Our target was the small ribosomal subunit protein bS16c from Caryophyllales: MVKLRLKRCGRKQRAVYRIVAIDVRSRREGRDLQKVGFYDPIKNKTYLNVPAILYFIQKGAQPTETVYDILKRAAVFKEFHFNQTKFN

Our starting binder was this nanobody: DVQLVESGGGLVQPGGSLRLSCAASGRTSYTNTMGWFRQAPGKEREFIGAIRLSDGSTYYAVSEKGRFTISRDNSKNTLYLQMNSLRPEDTAVYYCAASVLLKIRTSEMYYDYWGQGTLVTVSS

Modelled complex:
Amino acid sequence: MVKLRLKRCGRKQRAVYRIVAIDVRSRREGRDLQKVGFYDPIKNKTYLNVPAILYFIQKGAQPTETVYDILKRAAVFKEFHFNQTKFN
Amino acid sequence: DVQLVESGGGLVQPGGSLRLSCAASGRTSYTNTMGWFRQAPGKEREFIGAIRLSDGSTYYAVSEKGRFTISRDNSKNTLYLQMNSLRPEDTAVYYCAASVLLKIRTSEMYYDYWGQGTLVTVSS
Repeated sequence: MVKLRLKRCGRKQRAVYRIVAIDVRSRREGRDLQKVGFYDPIKNKTYLNVPAILYFIQKGAQPTETVYDILKRAAVFKEFHFNQTKFN
Repeated sequence: DVQLVESGGGLVQPGGSLRLSCAASGRTSYTNTMGWFRQAPGKEREFIGAIRLSDGSTYYAVSEKGRFTISRDNSKNTLYLQMNSLRPEDTAVYYCAASVLLKIRTSEMYYDYWGQGTLVTVSS
């Protein structure tokens, strides 16, 4: 099973997070398959590889609750064609 | 984008039955669960039940046990809600919703796509 989860990075009191696709089916080897984003809660900065995220979800990857909240706040599911629909 | 359109709402007498439909279109390939919610005037949106599209597994709110049945038409991307033994307390706007999650969730925060709703009125 593949999950989309946060992976803590950075320094003490300056934590930032990578959003990773990870295969947890191996007993002790939940290795990262791909980095699909970045989240800095202190600077409120979010960086999402939306095509990769949707690809993994379509193949059955399950976001953790925190990743799901990030994706929903970024309108990933609601704005799927956002970049194709031009701003006026 | 996934679009959901509910239909079948209307006025029905207490004790009556009604079947709601929800037609799904667009990029439905990454939606994994679909469900029904309702919202009575002045109340929060309430979970009724949901189905996992991959295997047809269903889960219902305890309060709706035995009166409501969720089913689907495999050929038309259509979800149904069969409502029996209707009561005035069932008066509400009924919403179809879809989620990218495989696990059926009962909180509306886990549903990503919503229809516009269809009004069901149960009254004499």

The site was largely helical. It offered the target's hydrophobic and aromatic L54, I57, Y68, F77 and F80, polar Q58 and Q62, and charged E65, D69 and K72. Every structure, and the direction of every change in binding, came from computation, with no measurement to confirm it. Numbering runs sequentially along each chain, rather than by an antibody scheme.

I will compare each nanobody mutant with the parent sequence, meaning the best design up to that point. Only an improvement was carried forward. The starting nanobody could not be placed reliably on the target, so its contacts were unknown.

We began in CDR3 with V100Y, at a valine with no assignable partner. As a result of this substitution, predicted affinity decreased. The mutant's placement was uncertain too, so crowding by the larger ring was only a possibility.

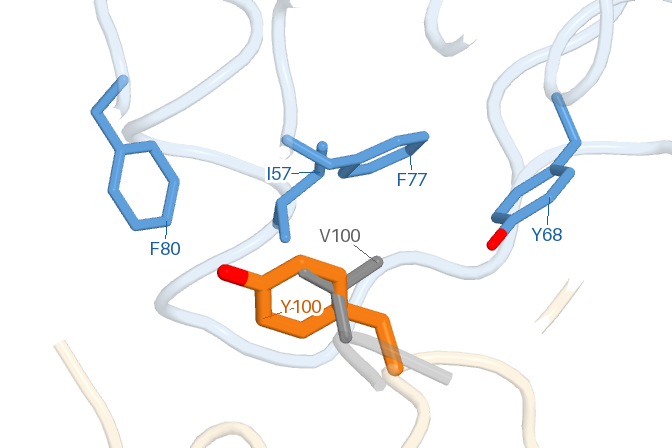
V100Y, with the old side chain in gray, the new in orange, and target residues I57, Y68, F77 and F80 in blue. Dashes in these pictures mark polar contacts in a single prediction; the text counts only contacts that most of the models share.

S29R replaced a small CDR1 serine, its contacts unknown, with a long cation. Under this substitution, predicted binding was about the same. No dependable pose emerged to tell us why.

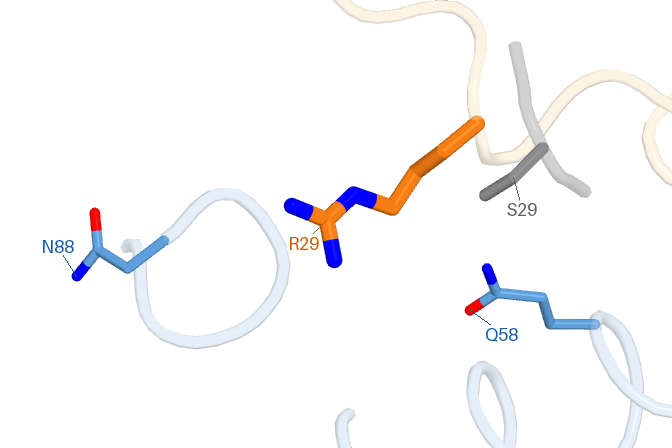
S29R with target residues Q58 and N88.

L102N exchanged a CDR3 leucine, likewise unplaced, for a polar amide. Against the parent sequence, the computed binding outcome was a wash. N102 hydrogen-bonded through its backbone to the target's Q62, suggesting that the main chain mattered more here than the side chain.

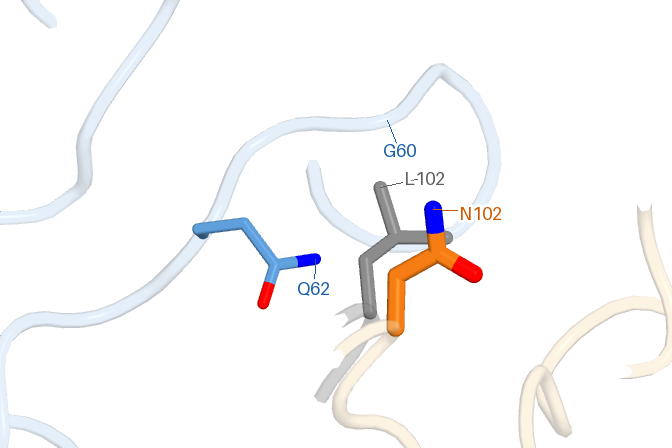
L102N with target residues G60 and Q62.

D112F put an aromatic ring in place of a CDR3 aspartate whose partners were unresolved. It appeared to impair modelled binding. Losing the charge may have been costly, although the pose remained uncertain.

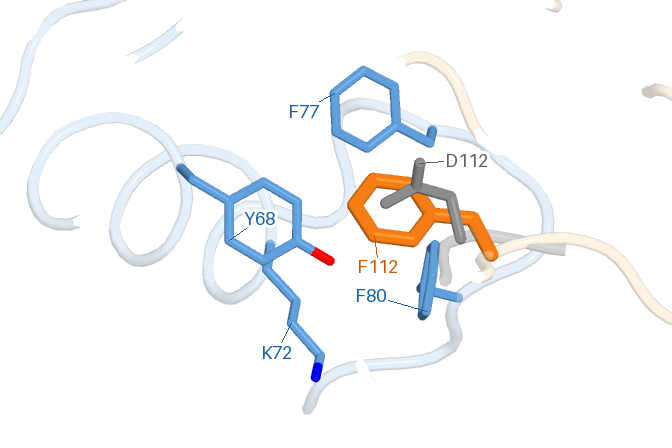
D112F with target residues Y68, K72, F77 and F80.

Next door, Y111R traded a tyrosine of unknown contacts for a positive charge. As a result, expected affinity fell. There was no reliable interface to explain the loss.

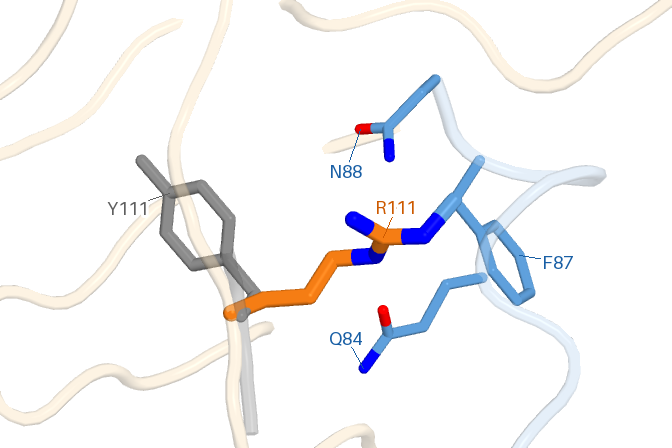
Y111R, with the old binder overlaid on the new pose, and target residues Q84, F87 and N88.

S29D returned to the unplaced CDR1 serine with an acid. Predicted binding was essentially unaffected, and the pose stayed unresolved. Since either charge was tolerated, charge here probably mattered little in this background.

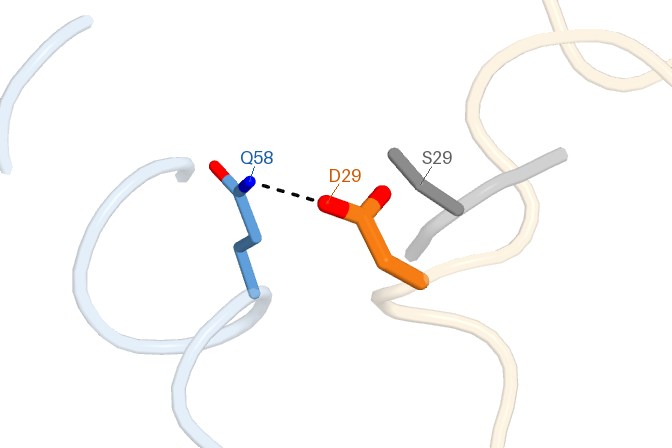
S29D with target residue Q58.

D112W replaced the CDR3 aspartate, still without known partners, with an indole. Relative to the parent sequence, the predicted binding outcome was a loss. No trustworthy contacts emerged, but as with phenylalanine, a large neutral ring seemed a poor substitute for a small acid.

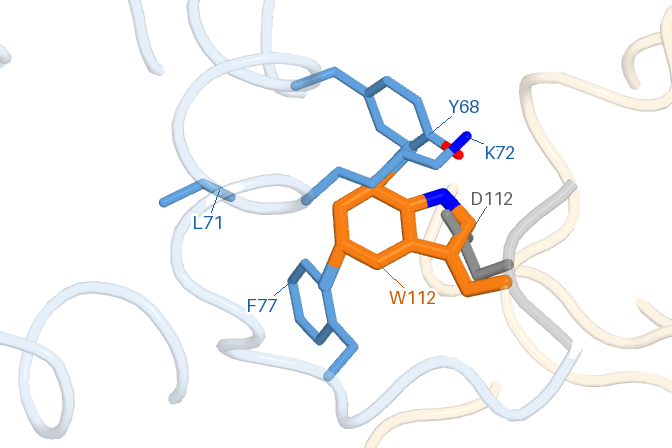
D112W with target residues Y68, L71, K72 and F77.

Y30W enlarged a CDR1 aromatic whose contacts were undefined. It appeared to have little effect on computed binding. W30 rested against the target's L54, a hydrophobic contact that either ring could plausibly provide.

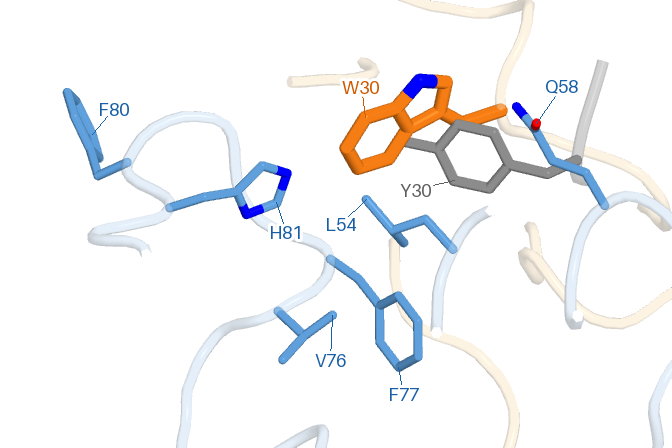
Y30W with target residues including L54, Q58, F77 and F80.

R27H shortened a CDR1 arginine, also unplaced, to a mostly neutral histidine. With this substitution, predicted affinity held. H27 made no persistent contact with the target, which suggested a peripheral position.

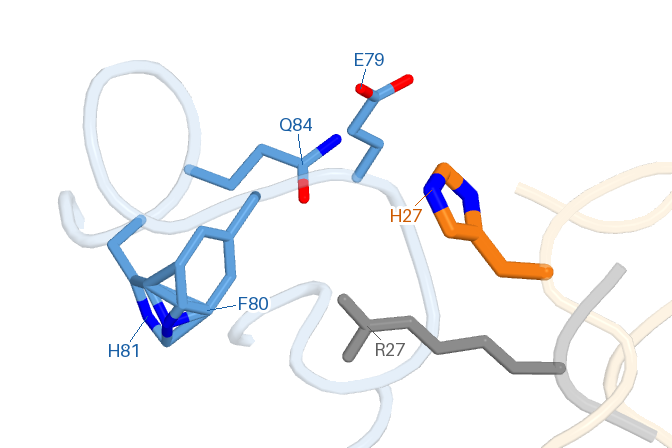
R27H with target residues E79, F80, H81 and Q84.

V100A trimmed the unplaced CDR3 valine to a methyl group. Under this substitution, modelled binding was worse, again without a dependable pose. With both tyrosine and alanine disfavored, the position seemed to prefer intermediate bulk.

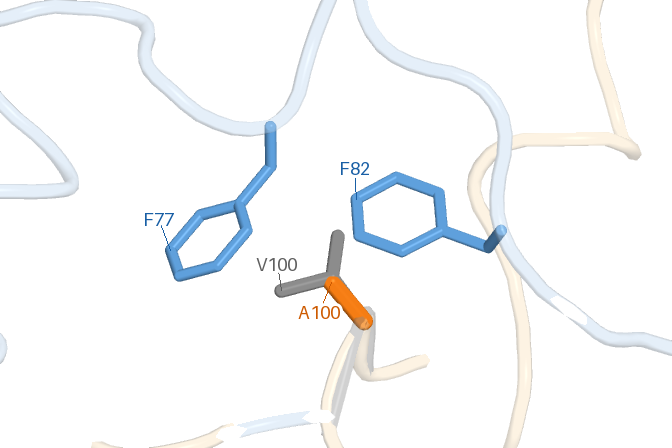
V100A, with the old binder overlaid on the new pose, and target residues F77 and F82.

L102P put proline at a CDR3 leucine with no established contacts. Compared with the parent sequence, the computed binding outcome was a loss. The pose was unclear, but proline restricts the backbone and removes its amide hydrogen, which could explain why it fared worse than asparagine.

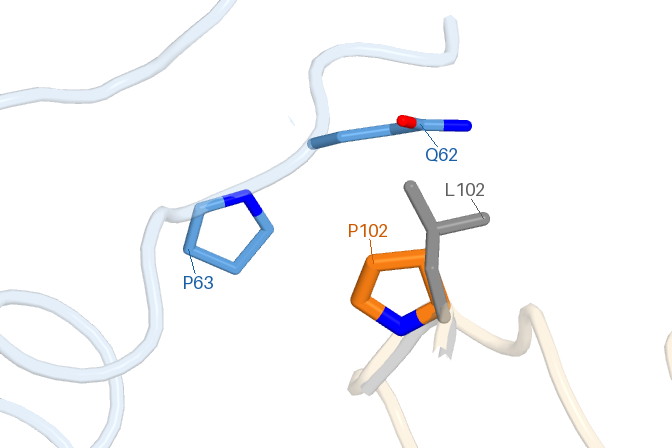
L102P, with the old binder overlaid on the new pose, and target residues Q62 and P63.

L101R introduced a charge at the neighboring leucine, whose partners were equally uncertain. It appeared to weaken predicted binding. Without a reliable pose, we could only suspect that a hydrophobic side chain was needed.

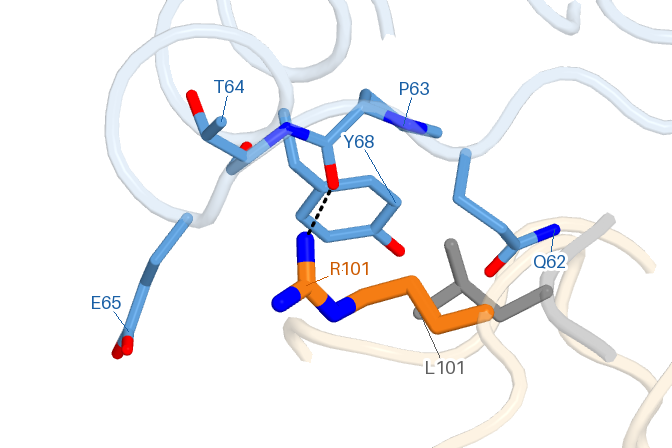
L101R with target residues Q62, P63, T64, E65 and Y68.

L101H gave that same leucine's place to a polar ring. As a result, expected affinity decreased. The contacts remained unresolved, but both replacements pointed toward a preference for a nonpolar residue.

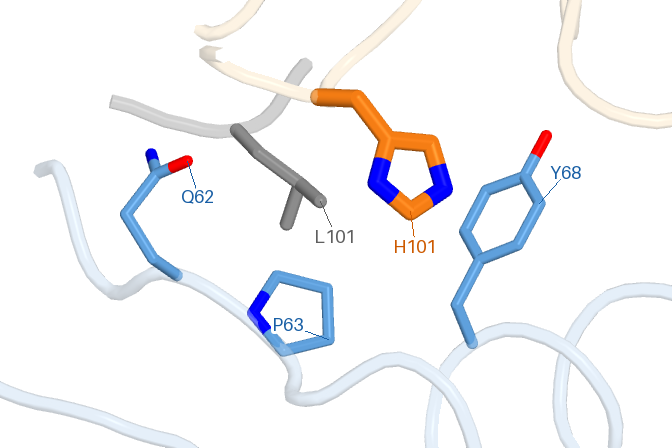
L101H with target residues Q62, P63 and Y68.

Y110R exchanged a CDR3 tyrosine of unknown contacts for arginine. Under this substitution, predicted binding was better, and the mutant became the parent sequence. Now we had an interface to read: R110 formed salt bridges with the target's E65 and D69, lay against Y68, and made a backbone hydrogen bond to it. Matching a long cation to this acidic stretch of helix probably helped anchor the loop.

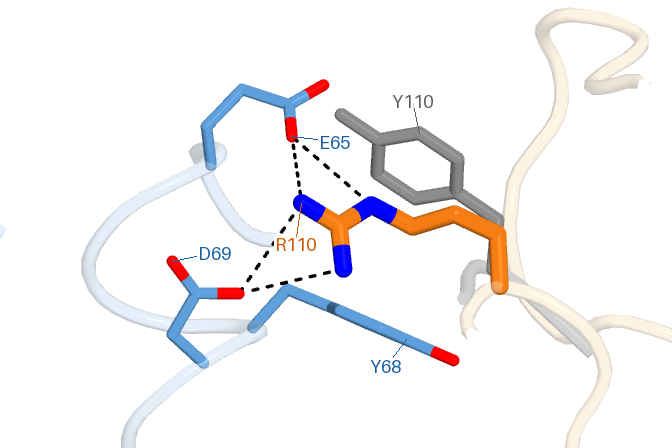
Y110R with target residues E65, Y68 and D69.

N32R lengthened a CDR1 asparagine that only grazed the target's Q62. Against the parent sequence, the computed binding outcome was a gain, and the substitution was kept alongside R110. The pose shifted, and R32 hydrogen-bonded to the target's backbone at I57 and Q58. Carbonyls near a helix end are often free to accept hydrogen bonds, and arginine likely had the reach that asparagine lacked.

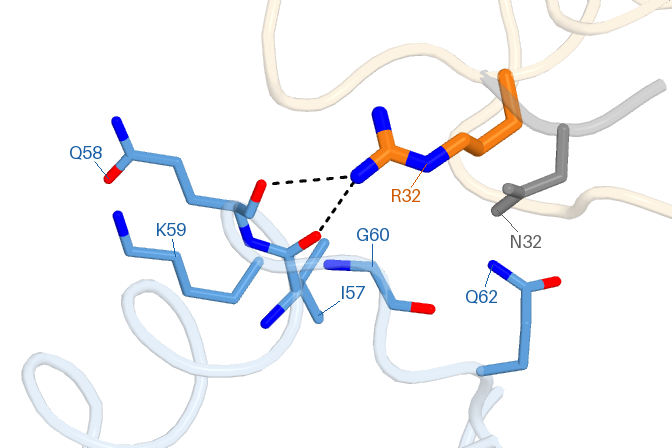
N32R with target residues I57, Q58, K59, G60 and Q62.

M109Y replaced a CDR3 methionine that just brushed the target's Y68 and K72. It appeared to leave modelled binding about the same, so methionine stayed. Tyrosine touched those residues just as lightly, while the binder's D1 lost contact with the target's K78. Position 109 probably sat too far out for either side chain to contribute much.

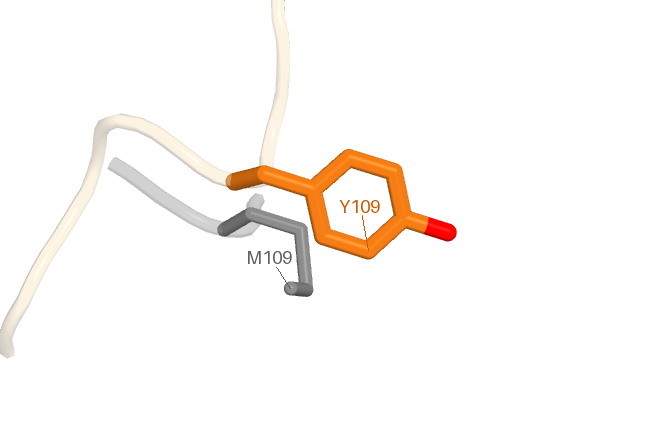
M109Y, with no target residue close enough to be drawn.

Y113W changed a CDR3 tyrosine that leaned on the target's F77 and hydrogen-bonded to its backbone. As a result, predicted affinity increased, and W113 joined the parent sequence. Tryptophan preserved those interactions and also reached the target's F80. Elsewhere, the binder's R27 gained contact with F80 and its Y30 with the target's I57, while its D1 let go of K78. The broader ring probably covered the hydrophobic patch better, perhaps helped by the added CDR1 packing.

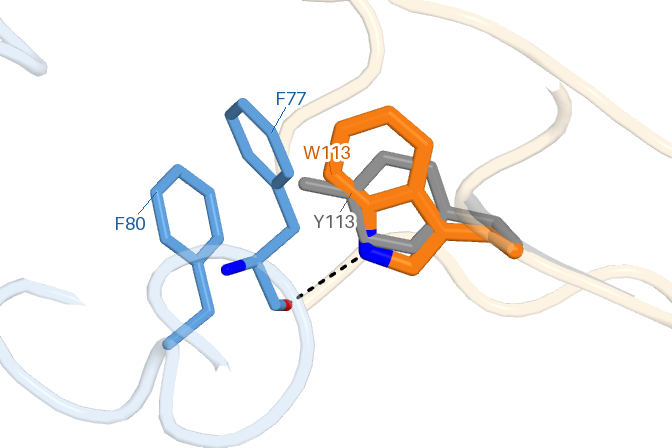
Y113W, with the old binder overlaid on the new pose, and target residues F77 and F80.

D112W came up again in this parent sequence, where the aspartate formed a salt bridge with the target's K72, hydrogen-bonded to Y68, and sat against Y68 and F77. Under the substitution, predicted binding was worse, so aspartate stayed. W112 touched the target's Y68, L71, K72 and F77, but the salt bridge and hydrogen bond were gone. The pose shifted: the binder's V100 left Y68 and F77, and its R27 left F80, although its Y30 gained F77 and its M109 made a backbone hydrogen bond to Y68. The new contacts apparently could not repay the lost polar interactions and displaced valine, consistent with the earlier aromatic mutants here.

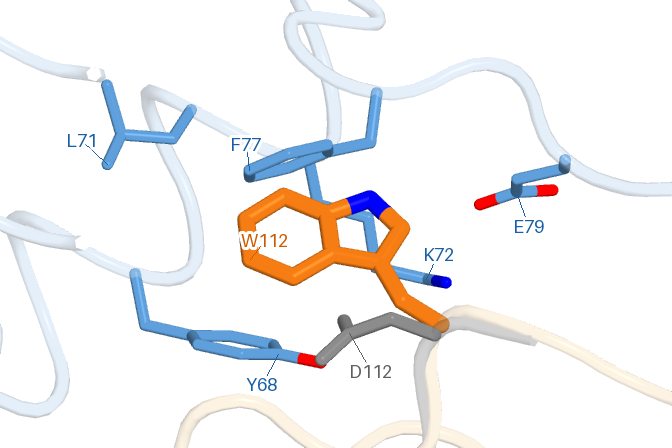
D112W with target residues Y68, L71, K72, F77 and E79.

R32T shortened the CDR1 arginine that hydrogen-bonded to the target's backbone at I57 and Q58. Against the parent sequence, the computed binding outcome was a loss, and arginine was retained. T32 merely skimmed the target's Q62, and the binder's R27 and W113 both lost contact with F80. Like asparagine, threonine seemed too short to reach the helix backbone.

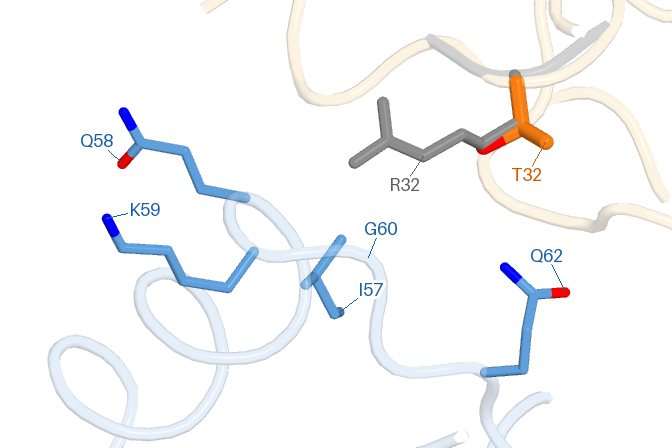
R32T with target residues I57, Q58, K59, G60 and Q62.

The best design overall therefore carried N32R, Y110R and Y113W: DVQLVESGGGLVQPGGSLRLSCAASGRTSYTRTMGWFRQAPGKEREFIGAIRLSDGSTYYAVSEKGRFTISRDNSKNTLYLQMNSLRPEDTAVYYCAASVLLKIRTSEMRYDWWGQGTLVTVSS

It ranked far above the start in predicted binding, and its interface was modelled with moderate confidence.

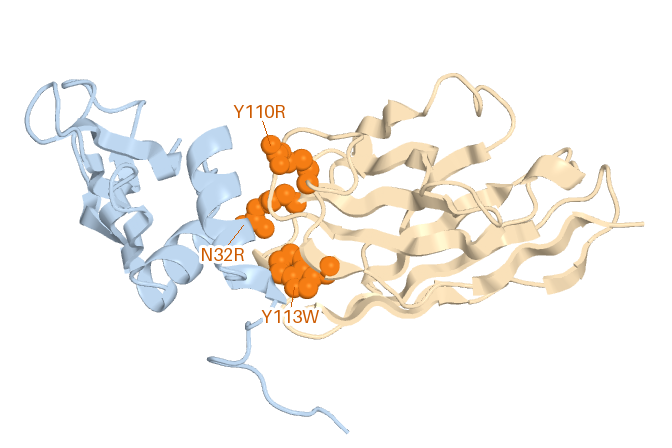
The whole final complex, with the target in pale blue, the binder in pale orange, and side chains that differ from the start as orange spheres.

So what did this target want from a binder? The predictions favored a long cation at binder position 110, facing the target's E65 and D69, and a long hydrogen-bond donor at 32, reaching the backbone of I57 and Q58. They favored a broad aromatic at 113 against F77 and F80, and a small acid at 112 paired with K72 and Y68.

They also favored keeping the aliphatic stretch of CDR3. In the final model, the binder's V100 nestled against the target's I57, Y68 and F77, and its L101 against P63 and Y68, while the backbones of V100 and L102 hydrogen-bonded to Q62. Binder positions 27, 29, 30 and 109 tolerated what was tried, though only 109 was varied once the parent sequence had a reliable pose.

The changes to avoid, according to these predictions, were aromatics at 112, short side chains at 32, much more or less bulk at 100, polar or charged residues at 101, proline at 102, and arginine at 111.